The target is an ArsR-family transcriptional regulator from Euryarchaeota, possibly just one domain of the protein. The site we are looking at is mostly helical, with hydrophobic side chains lying among charged and polar ones, and our binder is a nanobody. Every structure and every effect on binding here is a computed estimate, presumably a reasonable one, but nothing has been measured.

Here is the target: MHQRLILQNLPRPHKKDLIEETYWLCDTLGLSSGRDIDNLSTQIILKILENLSGNDGISSEDLGSLLEISQGRVNHHLRNLSRSGMIYRDRRLIHLRGRSLRDSIREIRRDANRIFDELESVADEIDGIIGISGKSEEKSLVIRMKSGIMVQK

And here is the starting nanobody: QVQLQESGGGLVMTGGSLRLSCAVSGRTRAVNSVAWFRQAPGKEREFVSGMLLAFGITYSADSVKDRFTISRDKTKNTVYLQMNSLKPEDTAVYYCAANRLYISAGEFTPDSVDYWGQGTQVTVSS

Predicted starting complex, target first:
Amino acid sequence: MHQRLILQNLPRPHKKDLIEETYWLCDTLGLSSGRDIDNLSTQIILKILENLSGNDGISSEDLGSLLEISQGRVNHHLRNLSRSGMIYRDRRLIHLRGRSLRDSIREIRRDANRIFDELESVADEIDGIIGISGKSEEKSLVIRMKSGIMVQK
Amino acid sequence: QVQLQESGGGLVMTGGSLRLSCAVSGRTRAVNSVAWFRQAPGKEREFVSGMLLAFGITYSADSVKDRFTISRDKTKNTVYLQMNSLKPEDTAVYYCAANRLYISAGEFTPDSVDYWGQGTQVTVSS
């Protein structure tokens, strides 16, 4: 499964509140649709968090039963959470990626850093192909590339 | 599938104390938020105090936050409202309310409640 991470630059909530901050985190990671009637990604994360210290995980069936939603809706949100790198499944149980929410975010950051390392490497190769060694700044002008090009100088 | 039974109401003098209980039964694992509401004669139900059960996080209306404390006994599936320094304006029917979702303080409204108890009368006399 290909990891897909969406990031939004959203203002922090004014108050330190469990629900508001968890919603902000989910929304910032593109996990809430903003039209989600019950903010299900938030509720699923909270269910996972409630048993972090003594829990071996929670099944998708239990999530559906406890939140009173269809398995299709549960699985939709679980796929999004899994694609973000926030959760994983082991023996039919859903777990946070790390031992805490903070550790899970740190692991996602490491994933993103690896992706940016590859992006930089490929960009360097492209520069080499078109004859710009490194950051030859003789013009600082950005070469217009056909596919998704920066057109400006 | 979730039943809420309030108890502990009654008549008390101004300045006195009462402790209300809400016993939660049925599908108790599906209950994630519990709150107390109250309704005085001629008024709408208003939020008093609430709790996010698994996290122990509590919220209270400004009018009662220095006098009322919500608490929980996990082993008995019971939520309590300790009411101190009671005033005549606290006279109301007190309702236990439950929700299948975690509800923030601003979202504790009668419309957000999934299950209601039957209510218990609290009367504060001079």

We number residues sequentially along each chain, without an antibody numbering scheme. At the outset, the binder's CDR1 faces target Lys47 and the stretch from Ser65 to Glu68. CDR2 covers Asp17 to Ile19 and the helix bearing Leu46, Leu49 and Glu50, while CDR3 reaches Ile19, that same helix, Leu67 and Glu68. Each candidate is made from the best design so far, the incumbent, and compared with it.

## Candidate 1: positions 29 and 102

We begin with Arg29→Ser in CDR1 and Tyr102→Ile in CDR3, which together bring a large predicted loss. Arg29 only grazes target Lys47 and Leu66. Tyr102 does much more: it rests against Ile19 and Leu46, hydrogen-bonds to Glu50, and bonds to Gln43 through its backbone. The edited nanobody has no reliable placement on the target. We might suspect the tyrosine, but this pair cannot separate the edits.

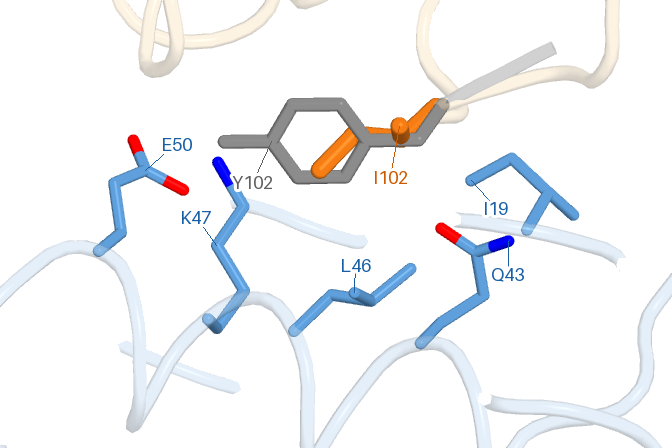
Tyr102→Ile beside target Ile19, Gln43, Leu46, Lys47 and Glu50, with the old side chain gray, the new one orange and target residues blue. Each close-up shows one of several predicted models, with close polar atoms joined by dashes; the text follows the consensus of the predictions, so the two can differ.

## Candidate 2: position 30

Ala30→Ile, in CDR1, is predicted to boost binding. Alanine hardly reaches target Leu66, whereas isoleucine settles against Glu68. The extra hydrophobic surface plausibly outweighs what goes missing nearby: binder Arg27's hydrogen bond to the Ser65 backbone, and binder Arg100's packing against Glu68. This becomes the incumbent.

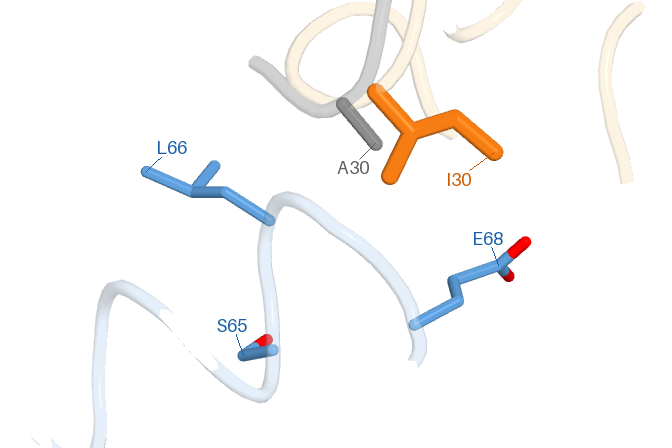
Ala30→Ile with target Ser65, Leu66 and Glu68.

## Candidate 3: position 59

With Tyr59→Asn in CDR2, we expect a weaker binder. The tyrosine both lies against target Asp17 and hydrogen-bonds to it. Asparagine can donate hydrogen bonds too, but it holds no lasting contact, probably because it is too short. We keep the tyrosine.

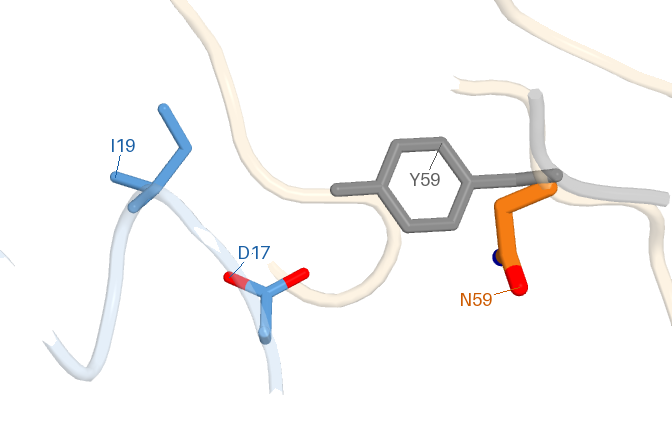
Tyr59→Asn with target Asp17 and Ile19.

## Candidate 4: position 102

Tyr102→His comes out behind in the prediction. Histidine preserves the hydrogen bonds to target Gln43 and Glu50 and still meets Leu46, but it gives up the packing against Ile19 and Glu50. The smaller ring seems to do the polar job while filling less of the space. The incumbent stands.

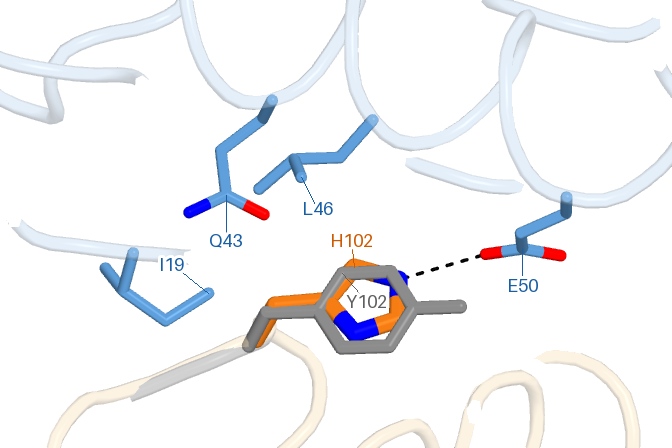
Tyr102→His among target Ile19, Gln43, Leu46 and Glu50.

## Candidate 5: positions 32 and 59

Asn32→Gln in CDR1, combined with Tyr59→Lys, is predicted to diminish binding. Glutamine keeps the hydrogen bond to target Lys47. Lysine loses the tyrosine's hold on Asp17 and puts a positive charge near target Lys15. That makes position 59 the likelier cause, though it is not isolated here. Neither edit is kept.

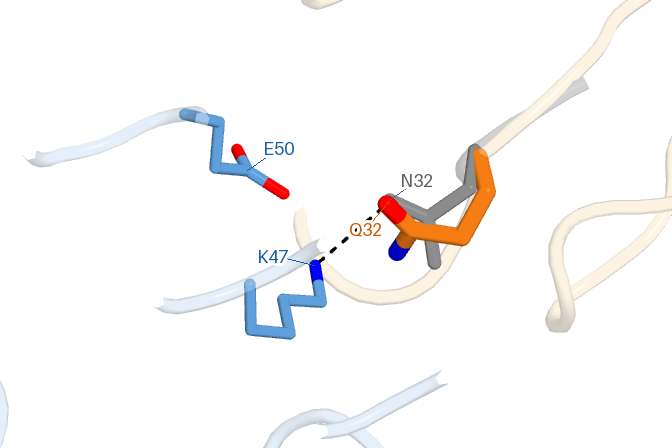
Asn32→Gln with target Lys47 and Glu50.

## Candidate 6: position 55

Phe55→Ser, in CDR2, is expected to give a far weaker binder. The phenylalanine nestles among target Leu18, Leu46, Leu49 and Glu50. With a small polar serine in its place, the prediction no longer settles on a dependable complex. We can infer that burying this ring among the leucines anchors the nanobody, and Phe55 stays.

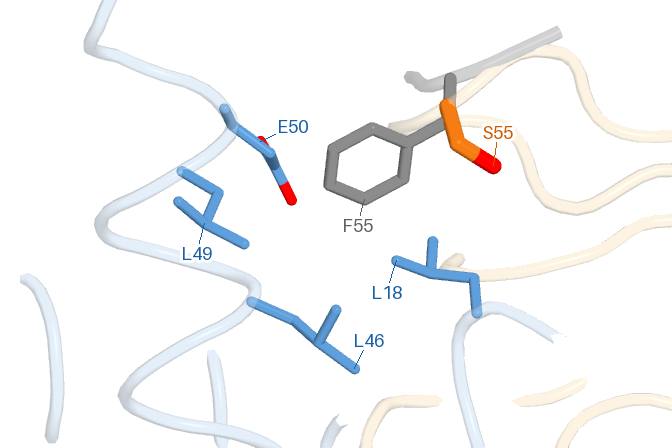
Phe55→Ser, laid onto the earlier design's pose, with target Leu18, Leu46, Leu49 and Glu50.

## Candidate 7: positions 32 and 57

Next come Asn32→Ser and, in CDR2, Ile57→Val, and the pair comes out ahead in the prediction. Both smaller side chains keep their partners: serine hydrogen-bonds to target Lys47, and valine sits against Leu18. Elsewhere, binder Arg27 gains a hydrogen bond to Ser65, and Arg100 returns to Glu68. Perhaps the loops seat better, but we cannot credit either edit alone. Both enter the new incumbent.

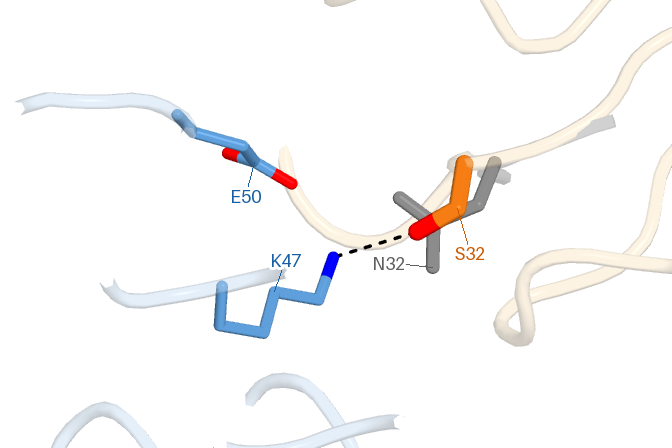
Asn32→Ser with target Lys47 and Glu50.

## Candidate 8: position 115

Tyr115→Ile, in CDR3, leaves predicted binding about the same. The tyrosine only brushes target Glu68, and isoleucine makes no consistent contact. An aromatic ring on the fringe apparently has little to lose. We stay with the incumbent.

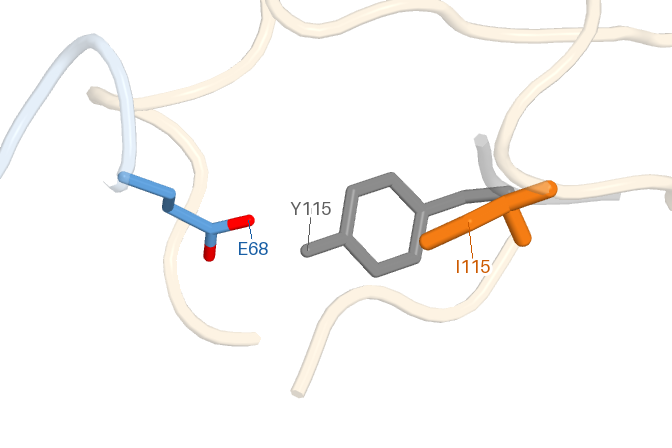
Tyr115→Ile near target Glu68.

## Candidate 9: position 29

Arg29→Lys is essentially a tie in the prediction. In the incumbent, the arginine leans on target Leu66, while lysine keeps the positive charge but scarcely reaches that leucine. Close packing here seems to count for little, and the edit is set aside.

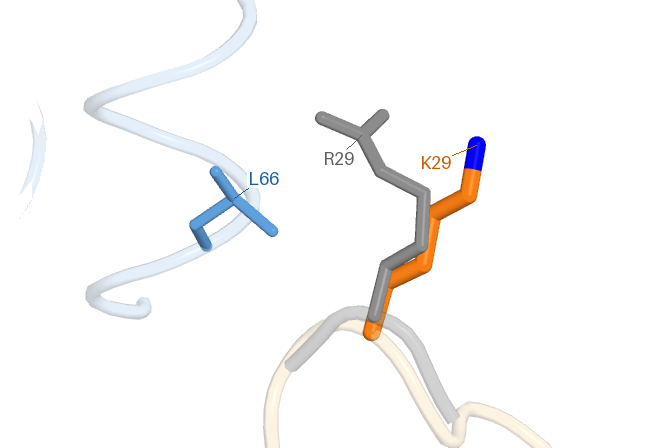
Arg29→Lys near target Leu66.

## Candidate 10: position 54

For Ala54→Ser in CDR2, we see no clear predicted change. Both small side chains lie against target Glu50, and the added hydroxyl picks up no hydrogen bond to the target. Alanine remains.

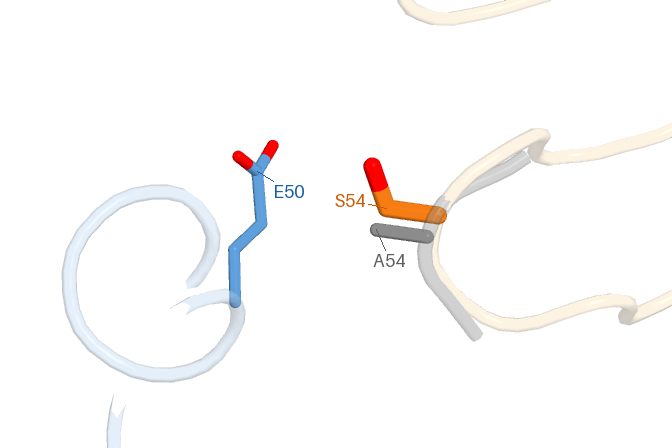
Ala54→Ser against target Glu50.

## Candidate 11: position 102

Tyr102→Ile, now on its own, is predicted to diminish binding sharply. Isoleucine still meets target Ile19 and Leu46, and the backbone bond to Gln43 survives. Gone are the packing against Lys47 and Glu50 and the hydrogen bond to Glu50, which a hydrocarbon side chain cannot make. Hydrophobic contact alone appears insufficient, and this edit could account for much of the first candidate's loss. We retain Tyr102.

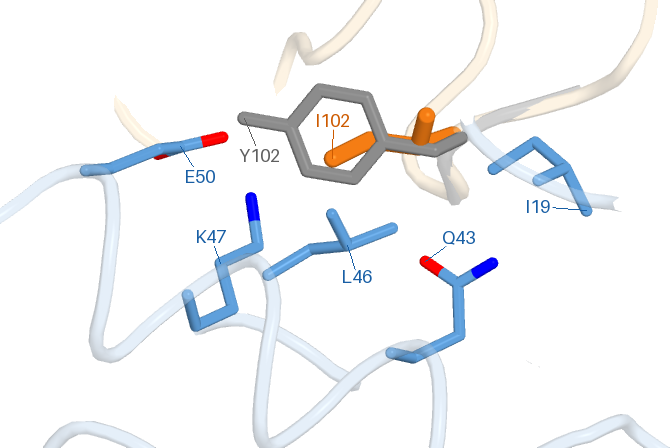
Tyr102→Ile among target Ile19, Gln43, Leu46, Lys47 and Glu50.

## Candidate 12: position 30

Ile30→Leu comes out level in the prediction. In this incumbent, Ile30 rests on target Leu66, and leucine does likewise. Binder Arg29 gains a salt bridge to Asp62 as Arg27 loses its bridge to Glu68, perhaps an even trade. Either hydrophobic shape seems to fit, and isoleucine stays.

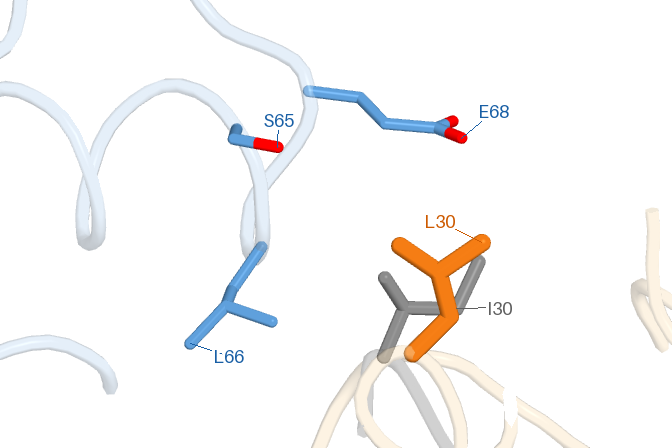
Ile30→Leu with target Ser65, Leu66 and Glu68.

## Candidate 13: positions 102 and 104

Tyr102→Glu with Ser104→Ala, both in CDR3, is expected to be a much weaker binder. Alanine touches target Ile19 just as serine does. Glutamate keeps the contacts with Ile19, Leu46 and Gln43, but replaces the hydrogen bond to Glu50 with a nearby like charge. Binder Ile30 and Arg100 also lose their packing against Leu66 and Glu68, respectively. Repulsion is a plausible explanation, although the edits are not separated. We take neither forward.

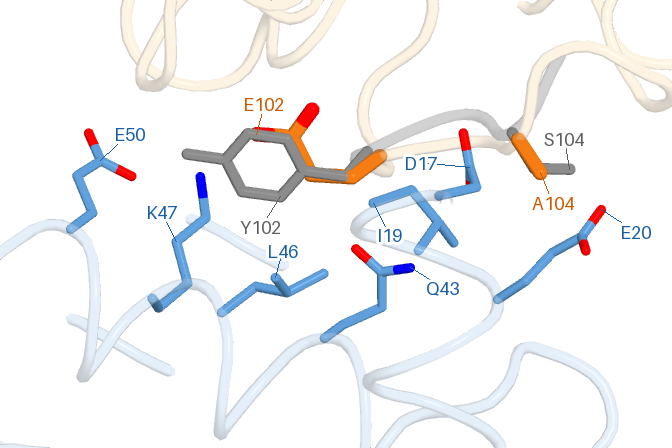
Tyr102→Glu and Ser104→Ala with target residues including Ile19, Glu20, Leu46 and Glu50.

## Candidate 14: position 103

Ile103→Phe, in CDR3, gives a predicted gain. Its own contacts do not explain this, since both side chains only skim target Ile19. The differences appear elsewhere: binder Arg100 now packs against Leu67, and binder Glu107 lies against Tyr23 and hydrogen-bonds to it. The ring may help by adjusting the loop's shape. This is our new incumbent.

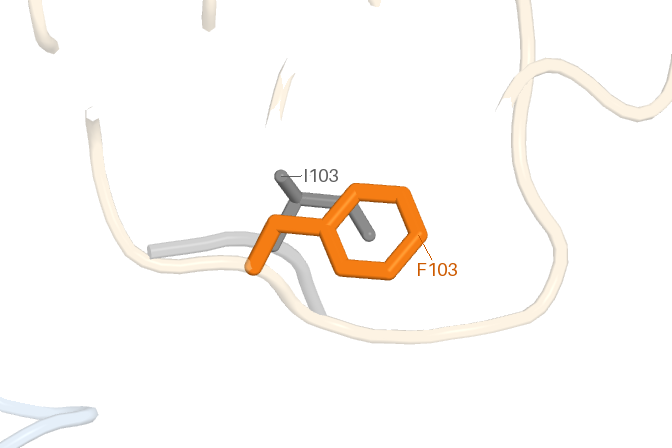
Ile103→Phe, with no target residue close enough to be drawn.

## Candidate 15: positions 32 and 55

Ser32→Asp together with Phe55→Arg comes out far behind in the prediction. The incumbent has serine bonded to target Lys47 and phenylalanine among the leucines, while this candidate finds no convincing pose. Aspartate might in principle suit a lysine, but arginine brings a charge to a hydrophobic patch. That is the likelier problem, though we cannot apportion the loss. Both edits are dropped.

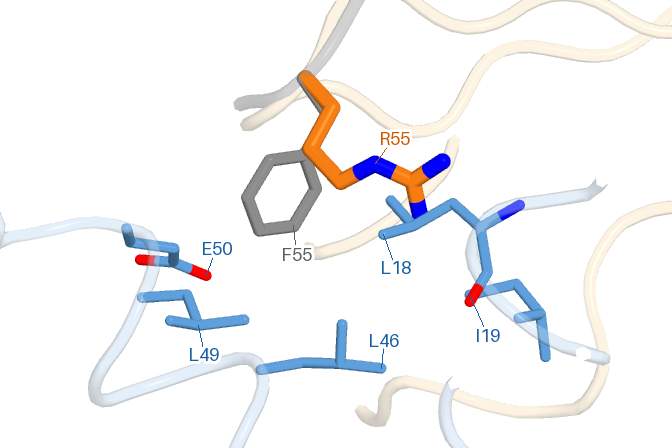
Phe55→Arg, laid onto the earlier design's pose, with target Leu18, Ile19, Leu46, Leu49 and Glu50.

## Candidate 16: position 102

Tyr102→Gln is a predicted loss. Like histidine, glutamine keeps the hydrogen bonds to target Gln43 and Glu50 and the contact with Leu46, but no longer packs against Ile19 or Glu50. Binder Glu107 also loses hold of Tyr23. Again, polar bonding without the tyrosine's bulk seems to fall short, and the incumbent holds.

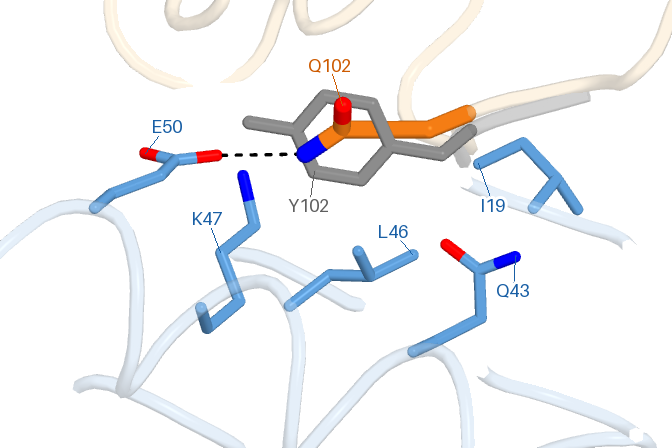
Tyr102→Gln among target Ile19, Gln43, Leu46, Lys47 and Glu50.

## What the target wants

The best design overall is candidate 14, carrying Ala30→Ile, Asn32→Ser, Ile57→Val and Ile103→Phe. It is expected to be a much stronger binder than the starting nanobody, and its interface is predicted with confidence.

Here is its sequence: QVQLQESGGGLVMTGGSLRLSCAVSGRTRIVSSVAWFRQAPGKEREFVSGMLLAFGVTYSADSVKDRFTISRDKTKNTVYLQMNSLKPEDTAVYYCAANRLYFSAGEFTPDSVDYWGQGTQVTVSS

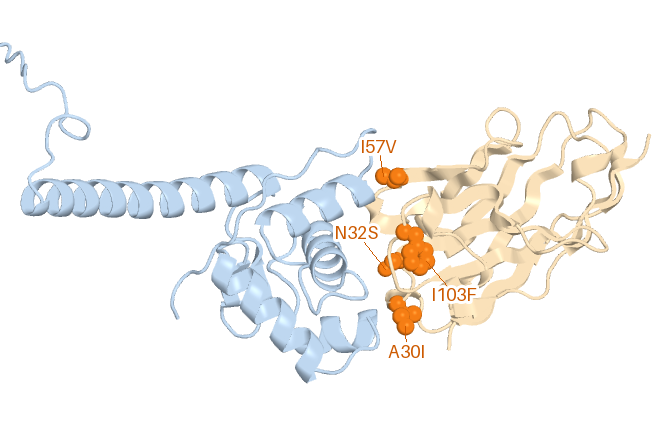
The whole final complex, target pale blue and binder pale orange, with side chains that differ from the start as orange spheres.

So what do the predictions favor? At the center, they favor aromatic side chains on the binder: Phe55 among target Leu18, Leu46 and Leu49, and Tyr102 spanning Ile19 and Leu46 while hydrogen-bonding to Glu50. Replacements at 102 that keep that bond lose less than those that give it up, but none matches tyrosine. Binder Tyr59 adds the reach to meet Asp17.

Around that center, they favor isoleucine or leucine at binder position 30, near target Leu66, and the compact pair Ser32 and Val57, facing Lys47 and Leu18. Phe103 appears to help indirectly, while positions 29, 54 and 115 tolerate the single edits tried.

The predictions argue against a small polar side chain at 55 or 59, and a purely aliphatic one at 102. With less certainty, because those edits come in pairs, they also warn against putting a charge among the target's leucines, a negative charge beside its Glu50, or a positive one beside its Lys15.